Interviewer: The target is the bacterial cell division protein ZipA, from a Xanthomonadales bacterium: MGYEKIVTLFIHAKDGQQFDWYMINTAAEKVGLEFGKDNIFHRYNGFGDDKQLIFLVANMLKPGVFQPDLRTTGLVFIMTLPATMPALDMWDTMFPVGERMAELLGGKLTDENHHIFSRQRIASMREEMREFDHQHHS

The starting nanobody is: EVQLVESGGGVVQPGGSLRLSCVASRINIRLTLMAWYRQTPGNQRDWLATIFPFGSTNYADSVKGRFTVSRDNAKNTVYLQMNSLRPEDTALYYCRDIMRGYWGQGTLVTVSS

Structure prediction before any mutation:
């Protein structure tokens, strides 16, 4: 029986670099994120009034939001479980977006411990998502 | 079933204070983004404040410095402390679980002399 959990990814700027608003917003548009009035990015499944939120992208630095004059050294991707979609489907959306966004920004994609994702870690994460879904589909 | 129940609304004079509460059931507020919104007749709901899972907070310019969002994880409750209230703060106030899209029923705040 699974509990609620948060699943996160981080994008870090490489040494001596920062991401500015233009870089972040341009990358976000290319990967289909929407900037909200709450000053964070949202990724939805679907369109219109019945779209479902998959994950958010926030500034790793306080206060966790983005502004046009802001520079940052990191982004955090957040998905919350359980949700209205299977966890594996959410992960399979969030992780490739994280990889592409890190590429566009020239940054590094890591877990919460600042470790880059090996193939083994990726497989482990997908298995964790499958197990979560199994425990929440009875 | 997930429920968000706001309370603490009422009538207050300009310059006064109120504290709104949002009690959540069947979700854990520390594992999601919780937010407050308000709505006046004929308008869309306006975002006011967000509290992140890790405790950071963000505010709309219209309320920054006057409103404070906080939470008590043990009571699974989110608060909105509203100070220096103005007549234009009169509205129906809602809490929301942003990640899942749940809304409460709202609590009415009226600021009038």
């Amino acid at each position: 029986m699974g509990y609620e959990k948060i699943v996160t990814l981080f994008i870090h700027a490489k040494d001596g670099q920062q991401f500015d608003w233009y870089m972040i917003n341009t990358a976000a548009e290319k990967v289909g994120l929407e900037f909200g009035k709450d000053n964070i990015f949202h990724r939805y499944n679907g369109f219109g009034d019945d779209k479902q939120l998959i994950f958010l992208v926030a500034n790793m630095l306080k206060p966790g939001v983005f502004q046009p004059d802001l520079r940052t050294t990191g982004l955090v991707f957040i998905m919350t479980l359980p949700a209205t979609m299977p966890a594996l489907d959410m992960w399979d959306t969030m992780f490739p977006v994280g990889e592409r966004m890190a590429e566009l920004l020239g940054g590094k994609l890591t877990d919460e411990n600042h470790h880059i994702f090996s193939r083994q870690r990726i497989a482990s994460m997908r298995e964790e998502m499958r197990e979560f879904d199994h425990q929440h589909h009875s | 079933e997930v429920q968000l129940v706001e309370s603490g609304g009422g009538v207050v004079q300009p310059g006064g204070s109120l504290r709104l509460s949002c009690v959540a059931s069947r979700i854990n507020i520390r594992l999601t983004l919780m937010a407050w919104y308000r709505q006046t007749p004929g308008n869309q709901r306006d975002w006011l404040a967000t509290i992140f899972p890790f405790g950071s907070t963000n505010y709309a310019d219209s309320v920054k410095g006057r409103f404070t969002v906080s939470r008590d994880n043990a009571k699974n409750t989110v608060y909105l402390q509203m100070n220096s209230l103005r007549p234009e703060d009169t509205a129906l106030y809602y809490c929301r679980d942003i990640m899942r899209g749940y809304w409460g029923q709202g609590t009415l705040v009226t600021v009038s002399s």

Where do they meet?

Designer: On a largely hydrophobic strand surface, including target I6, I40, L56 and I78, bordered by loops. Binder L31, L33, F52, P53 and M99 supply much of the packing. Numbering is sequential along each chain, with no antibody scheme. Every structure and binding outcome here comes from computation, not experiment.

Interviewer: What does L33I/P53L/I98D do?

Designer: It is predicted to be damaging. Binder L33 in CDR1 and P53 in CDR2 originally rest on target L56 and I6, but the variant has no reliable pose. Placing a charge at CDR3 position 98, near target D38 and L53, may contribute.

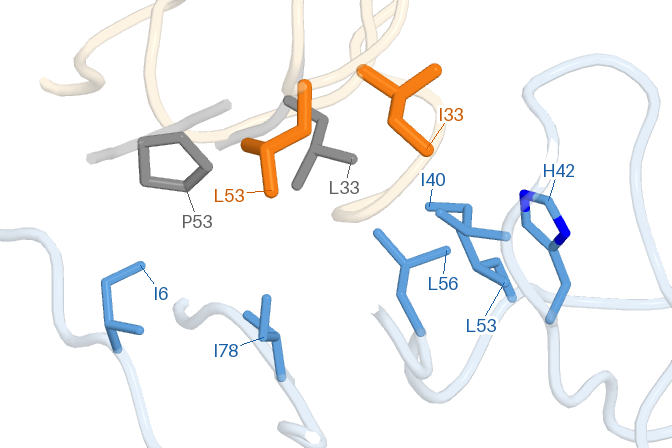
L33I and P53L near target I6, L56 and I78, with old side chains gray, new ones orange and target residues blue. The close-ups each come from a single predicted structure, whose polar contacts are dashed; the discussion ignores those that don't recur across predictions.

Interviewer: And I27Y/F52N/M99V?

Designer: This too is predicted to be damaging, with no convincing placement. Binder I27 only grazes the target, whereas F52 covers target I40, A58 and G64, and M99 covers target L53, L56, M79 and T80. Shrinking both probably sacrifices hydrophobic burial.

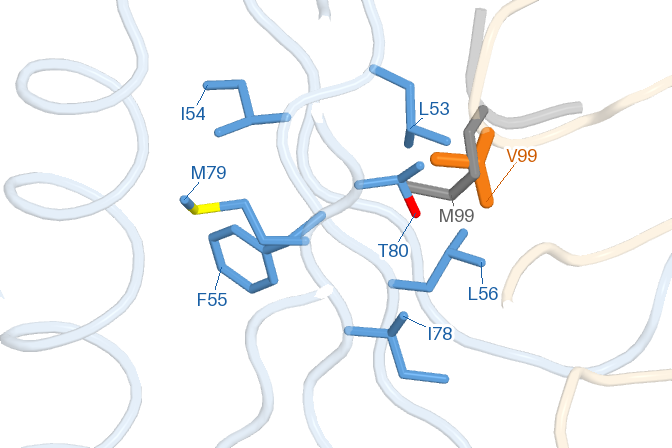
M99V beside target L53, L56, M79 and T80.

Interviewer: What about L33V alone?

Designer: It is predicted to be strongly advantageous and becomes the baseline. Valine keeps the contact with target L56, and binder R100 gains a hydrogen bond to the backbone of target L81. The shorter side chain may let the surfaces settle together.

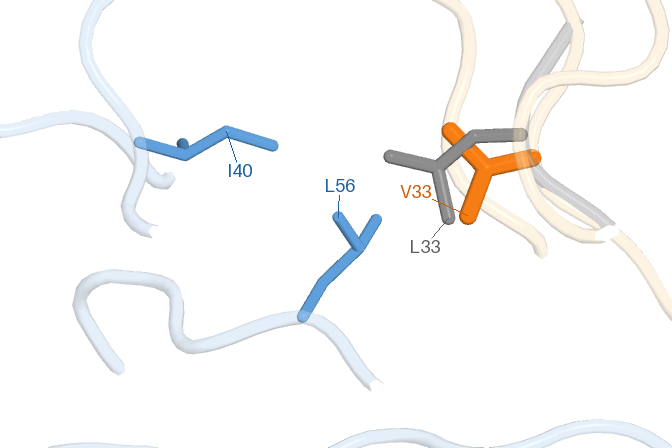
L33V with target I40 and L56.

Interviewer: How does R30F/N58E fare?

Designer: The prediction is severely damaging, and the pose becomes uncertain. Binder R30 only brushes target I6, while N58 lies against target V65. Glutamate might be repelled by nearby target D38, though neither mutation is isolated.

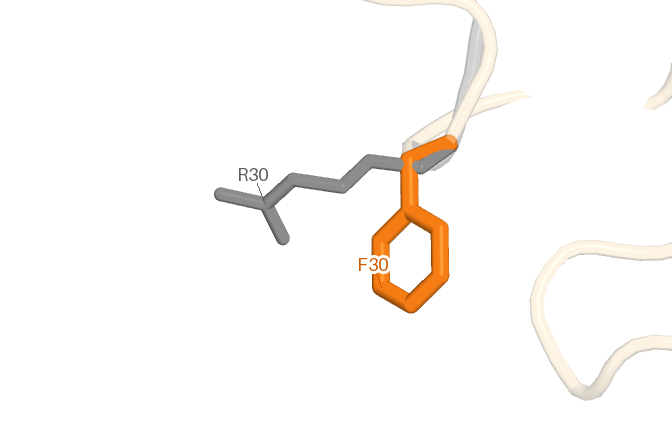
R30F laid onto the baseline's pose, with no target residue close enough to draw.

Interviewer: And T57I/M99Q/R100I?

Designer: That design is predicted to be very damaging and has no dependable pose. Binder T57 is marginal, but glutamine brings a polar amide to M99's greasy patch, and replacing R100 risks its hydrogen bonds to the backbone of target L81 and P82.

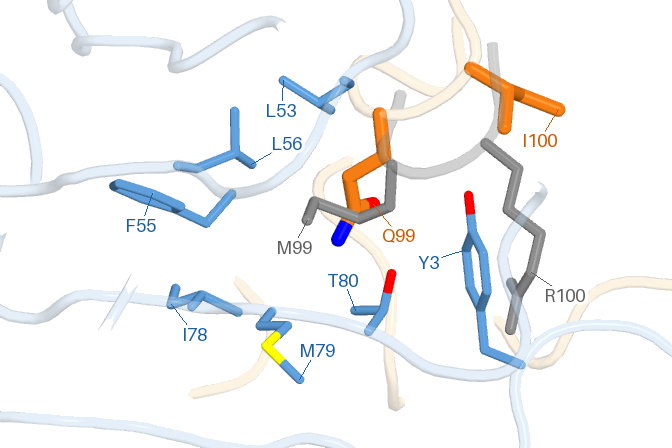
M99Q and R100I near target L53, L56, M79 and T80.

Interviewer: What happens with P53M/N58P/Y102V?

Designer: It is predicted to be highly advantageous, so all three carry forward. Methionine retains target I6 and reaches I78, while proline adds target P63 to V65. Binder 102 makes no steady contact either way, and R100 loses its bond to target L81. The wider nonpolar coverage plausibly explains the gain, but the credit is shared.

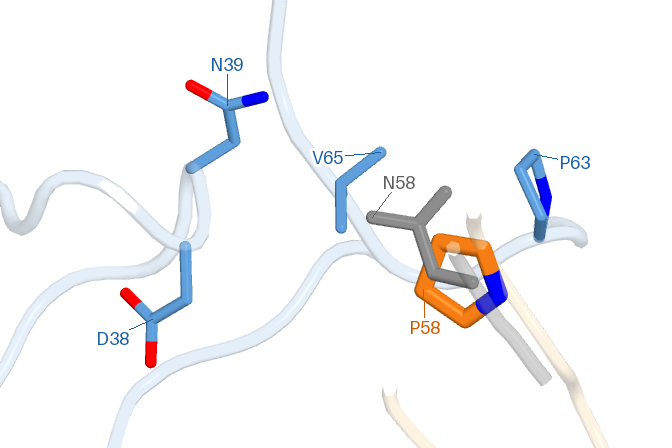
N58P beside target D38, P63 and V65.

Interviewer: What of L31Y/S56Y?

Designer: It is predicted to be badly damaging. Binder L31 normally lies against target E4 and I6, and S56 against target P63. With two bulky rings there, no clear pose emerges, perhaps through crowding.

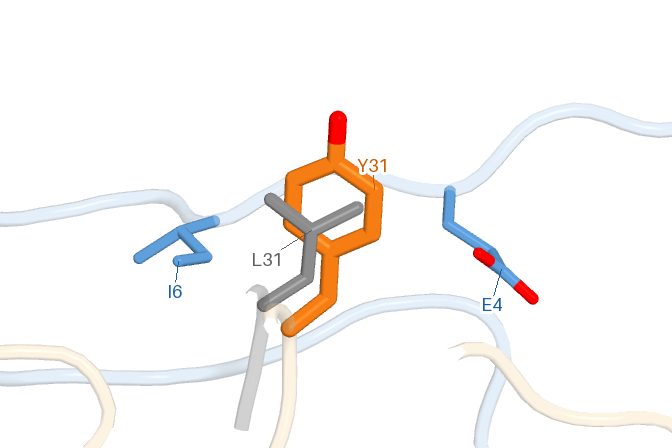
L31Y beside target E4 and I6.

Interviewer: And L31I?

Designer: The swap is predicted to be damaging. Isoleucine still meets target E4 and I6, but binder N28 loses its backbone hydrogen bond to that E4. Branching closer to the backbone may nudge CDR1 out of place.

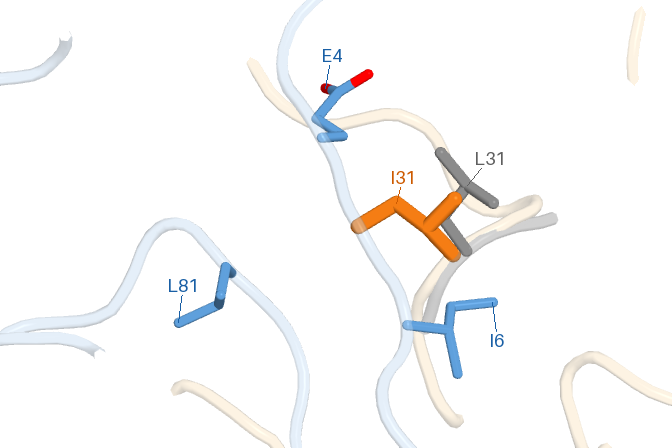
L31I with target E4, I6 and L81.

Interviewer: How about I27H/F52H/M53V?

Designer: Together they are predicted to be very damaging, leaving the binding mode unresolved. Histidine is more polar than binder F52, and valine probably cannot span target I6 and I78 as M53 does. Binder 27 has little contact to lose.

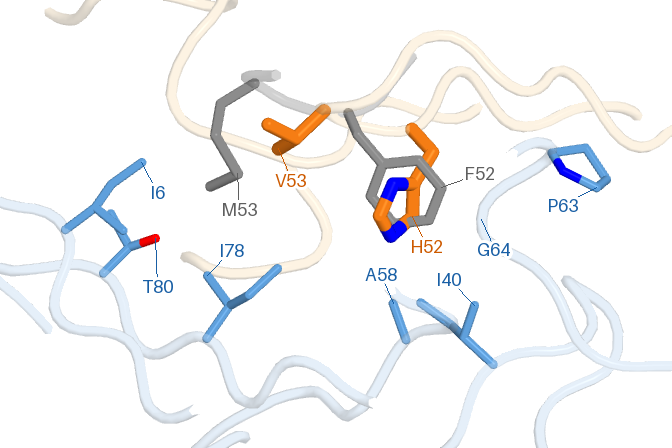
F52H and M53V among target I6, I40, A58 and I78.

Interviewer: What does N28L/L31N/M99S do?

Designer: It is predicted to be severely damaging, and the pose moves. Binder L28 keeps the backbone bond to target E4 but loses the side-chain one. Binder N31 and S99 form hydrogen bonds to target E4 and T80, yet serine abandons target L53, L56 and M79, and binder F52 leaves target I40. The new bonds apparently cannot repay the lost packing.

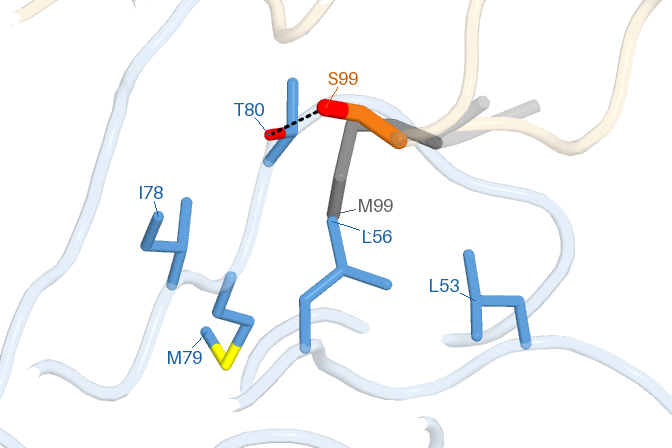
M99S near target L53, L56, M79 and T80.

Interviewer: And F54Y, in CDR2?

Designer: The added hydroxyl is predicted to be damaging. Phenylalanine sits against target T8, whereas tyrosine only skims target A58, N59, V76 and I78. Binder F52 and S56 also lose target I40 and P63, respectively, suggesting a displaced loop.

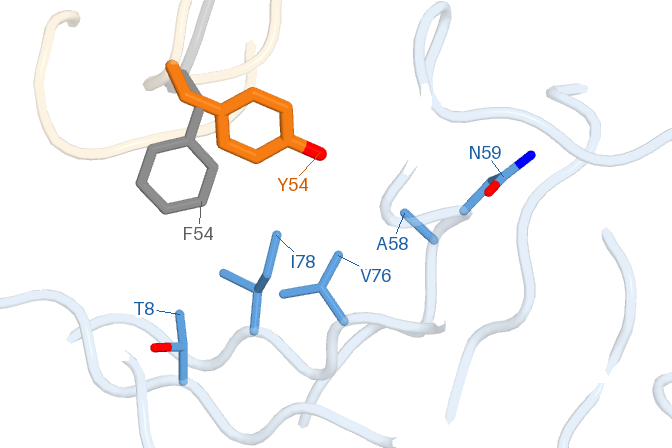
F54Y among target T8, A58, V76 and I78.

Interviewer: What about P58G/I98V?

Designer: The pair is predicted to be advantageous and joins the baseline. Glycine loosens its own contact with target P63 and V65, but binder W47 and F52 now reach that V65, and F54 reaches target V76. Binder 98 remains peripheral, and R100 loses its bond to target P82. Trimming side chains may let the aromatics approach.

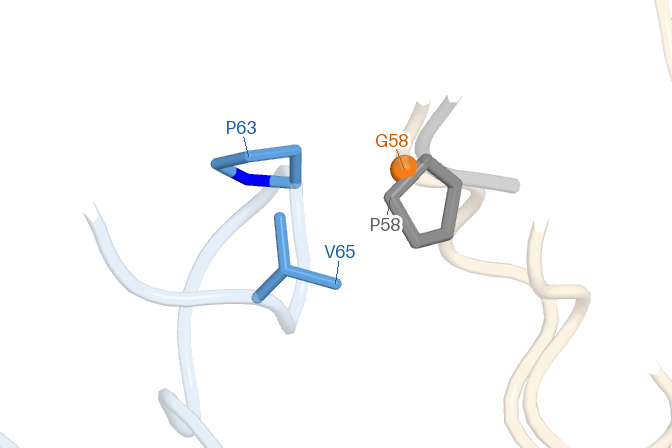
P58G beside target P63 and V65.

Interviewer: How does F52K fare?

Designer: It is predicted to be strongly damaging by itself, with no trustworthy pose. The ring lies among target I40, A58, G64 and V65, a nonpolar setting that likely cannot accommodate lysine's charge.

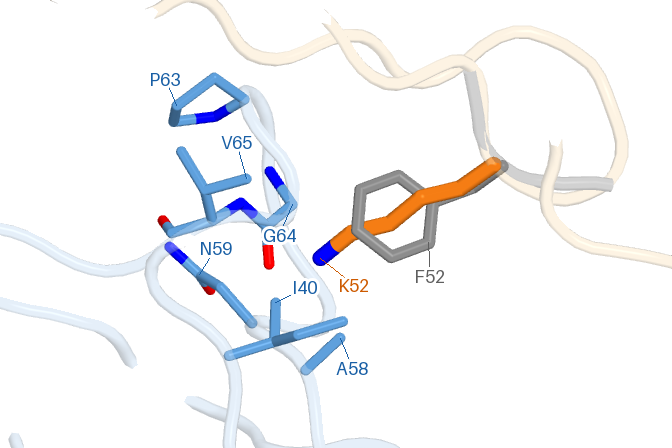
F52K laid onto the baseline's pose, near target I40, A58, G64 and V65.

Interviewer: And V98S/M99V?

Designer: The predicted effect is very damaging. Binder M99 spans target L53, L56, I78, M79 and T80; valine keeps only L56 and T80. Binder 98 stays marginal, and F54 loses target I78. Reduced reach at 99 is the likelier cause.

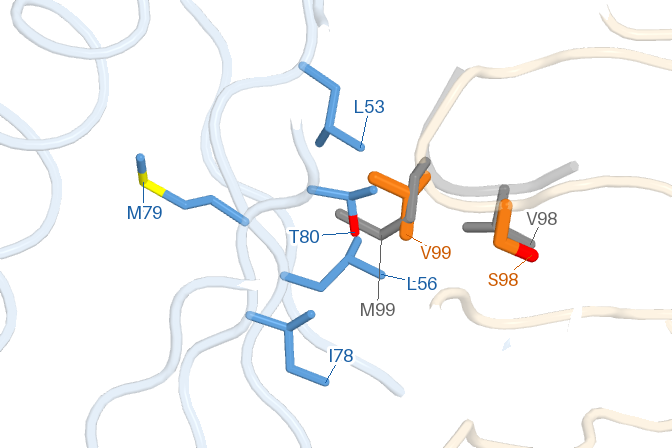
V98S and M99V near target L53, L56, I78 and T80.

Interviewer: What happens with F52Y/S56P/T57I?

Designer: This design is predicted to be highly damaging. Tyrosine keeps target I40, A58 and G64 but drops V65, and proline moves from target P63 to G64. Binder 57 hardly engages either way. The hydroxyl or a stiffened loop could be responsible, though such small contact changes don't fully explain the loss.

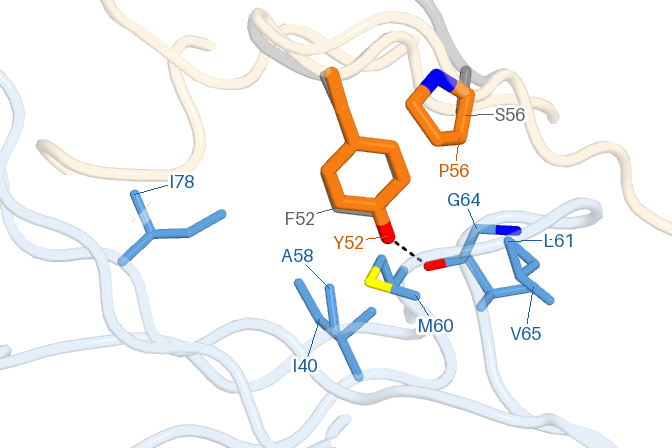
F52Y and S56P near target I40, A58, G64 and V65.

Interviewer: And S56Y/G58N?

Designer: It is predicted to be severely damaging. Where serine meets only target P63, tyrosine covers target L61 through G64 and hydrogen-bonds to the backbone of target M60. However, asparagine takes up target V65, binder W47 loses that contact, and F54 loses target I78. Added bulk at the edge may disturb more valuable packing.

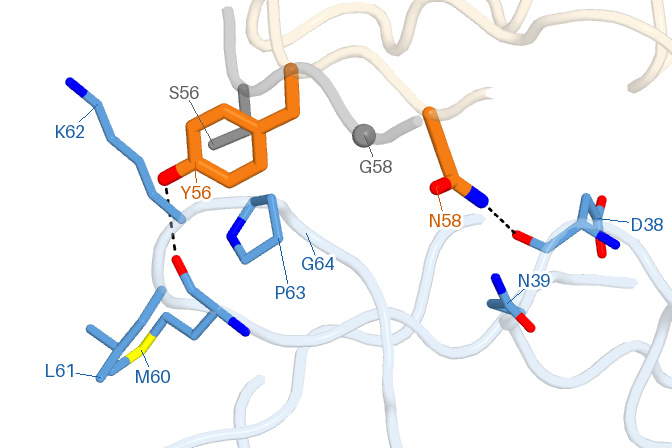
S56Y and G58N beside target D38 and the stretch from M60 to G64.

Interviewer: What about M53E/S56Q/T57I?

Designer: It is predicted to be tolerated, about level with the baseline, which stays. Glutamate keeps methionine's contacts with target I6 and I78, presumably through its carbon stem. Glutamine spreads over target L61 through G64, and binder 57 stays marginal. Binder F54 gains target M60 and G58 forms a backbone hydrogen bond with target P63, but binder L31 loses target I6. Gains and losses may cancel.

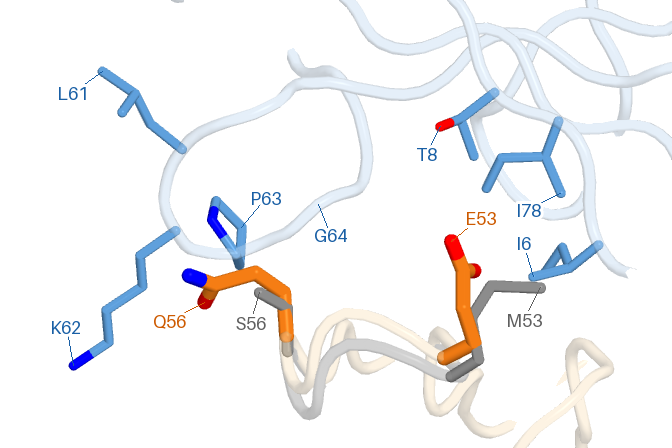
M53E and S56Q near target I6, I78 and L61 through G64.

Interviewer: Which design comes out best overall?

Designer: The one carrying L33V/P53M/N58G/I98V/Y102V, with a confidently modelled interface and far better predicted binding than the start: EVQLVESGGGVVQPGGSLRLSCVASRINIRLTVMAWYRQTPGNQRDWLATIFMFGSTGYADSVKGRFTVSRDNAKNTVYLQMNSLRPEDTALYYCRDVMRGVWGQGTLVTVSS

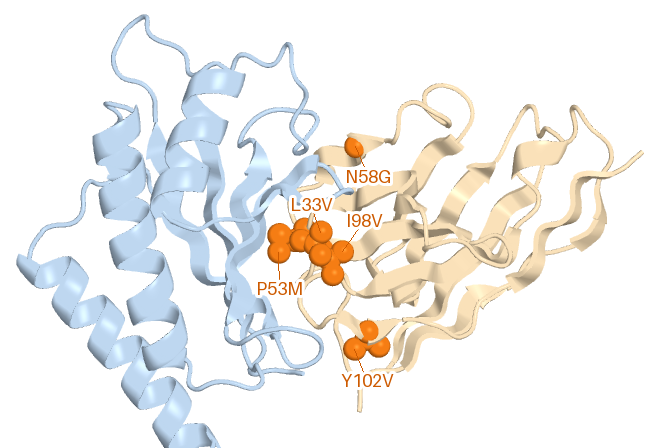
The whole final complex, with the target pale blue, the binder pale orange and side chains that differ from the start as orange spheres.

Interviewer: So what does this target want?

Designer: The predictions favor well-fitted hydrophobic packing. On the binder, that means long, flexible M99 across target L53, L56 and I78 through T80; F52 against target I40, A58, G64 and V65; and F54 on target V76 and I78. Binder 53 seems to suit a side chain long enough to bridge target I6 and I78. In CDR1, they favor compact V33 on target L56, L31 on target E4 and I6, and N28's backbone bond to that E4. Glycine at binder 58 appears to leave W47 room to reach target V65.

They disfavor charge at binder 52, isoleucine at 31 and tyrosine at 54. With less certainty, since those mutations come in combinations, they also disfavor short or polar residues at 99, tyrosine at 56, and trading nonpolar coverage for extra hydrogen bonds.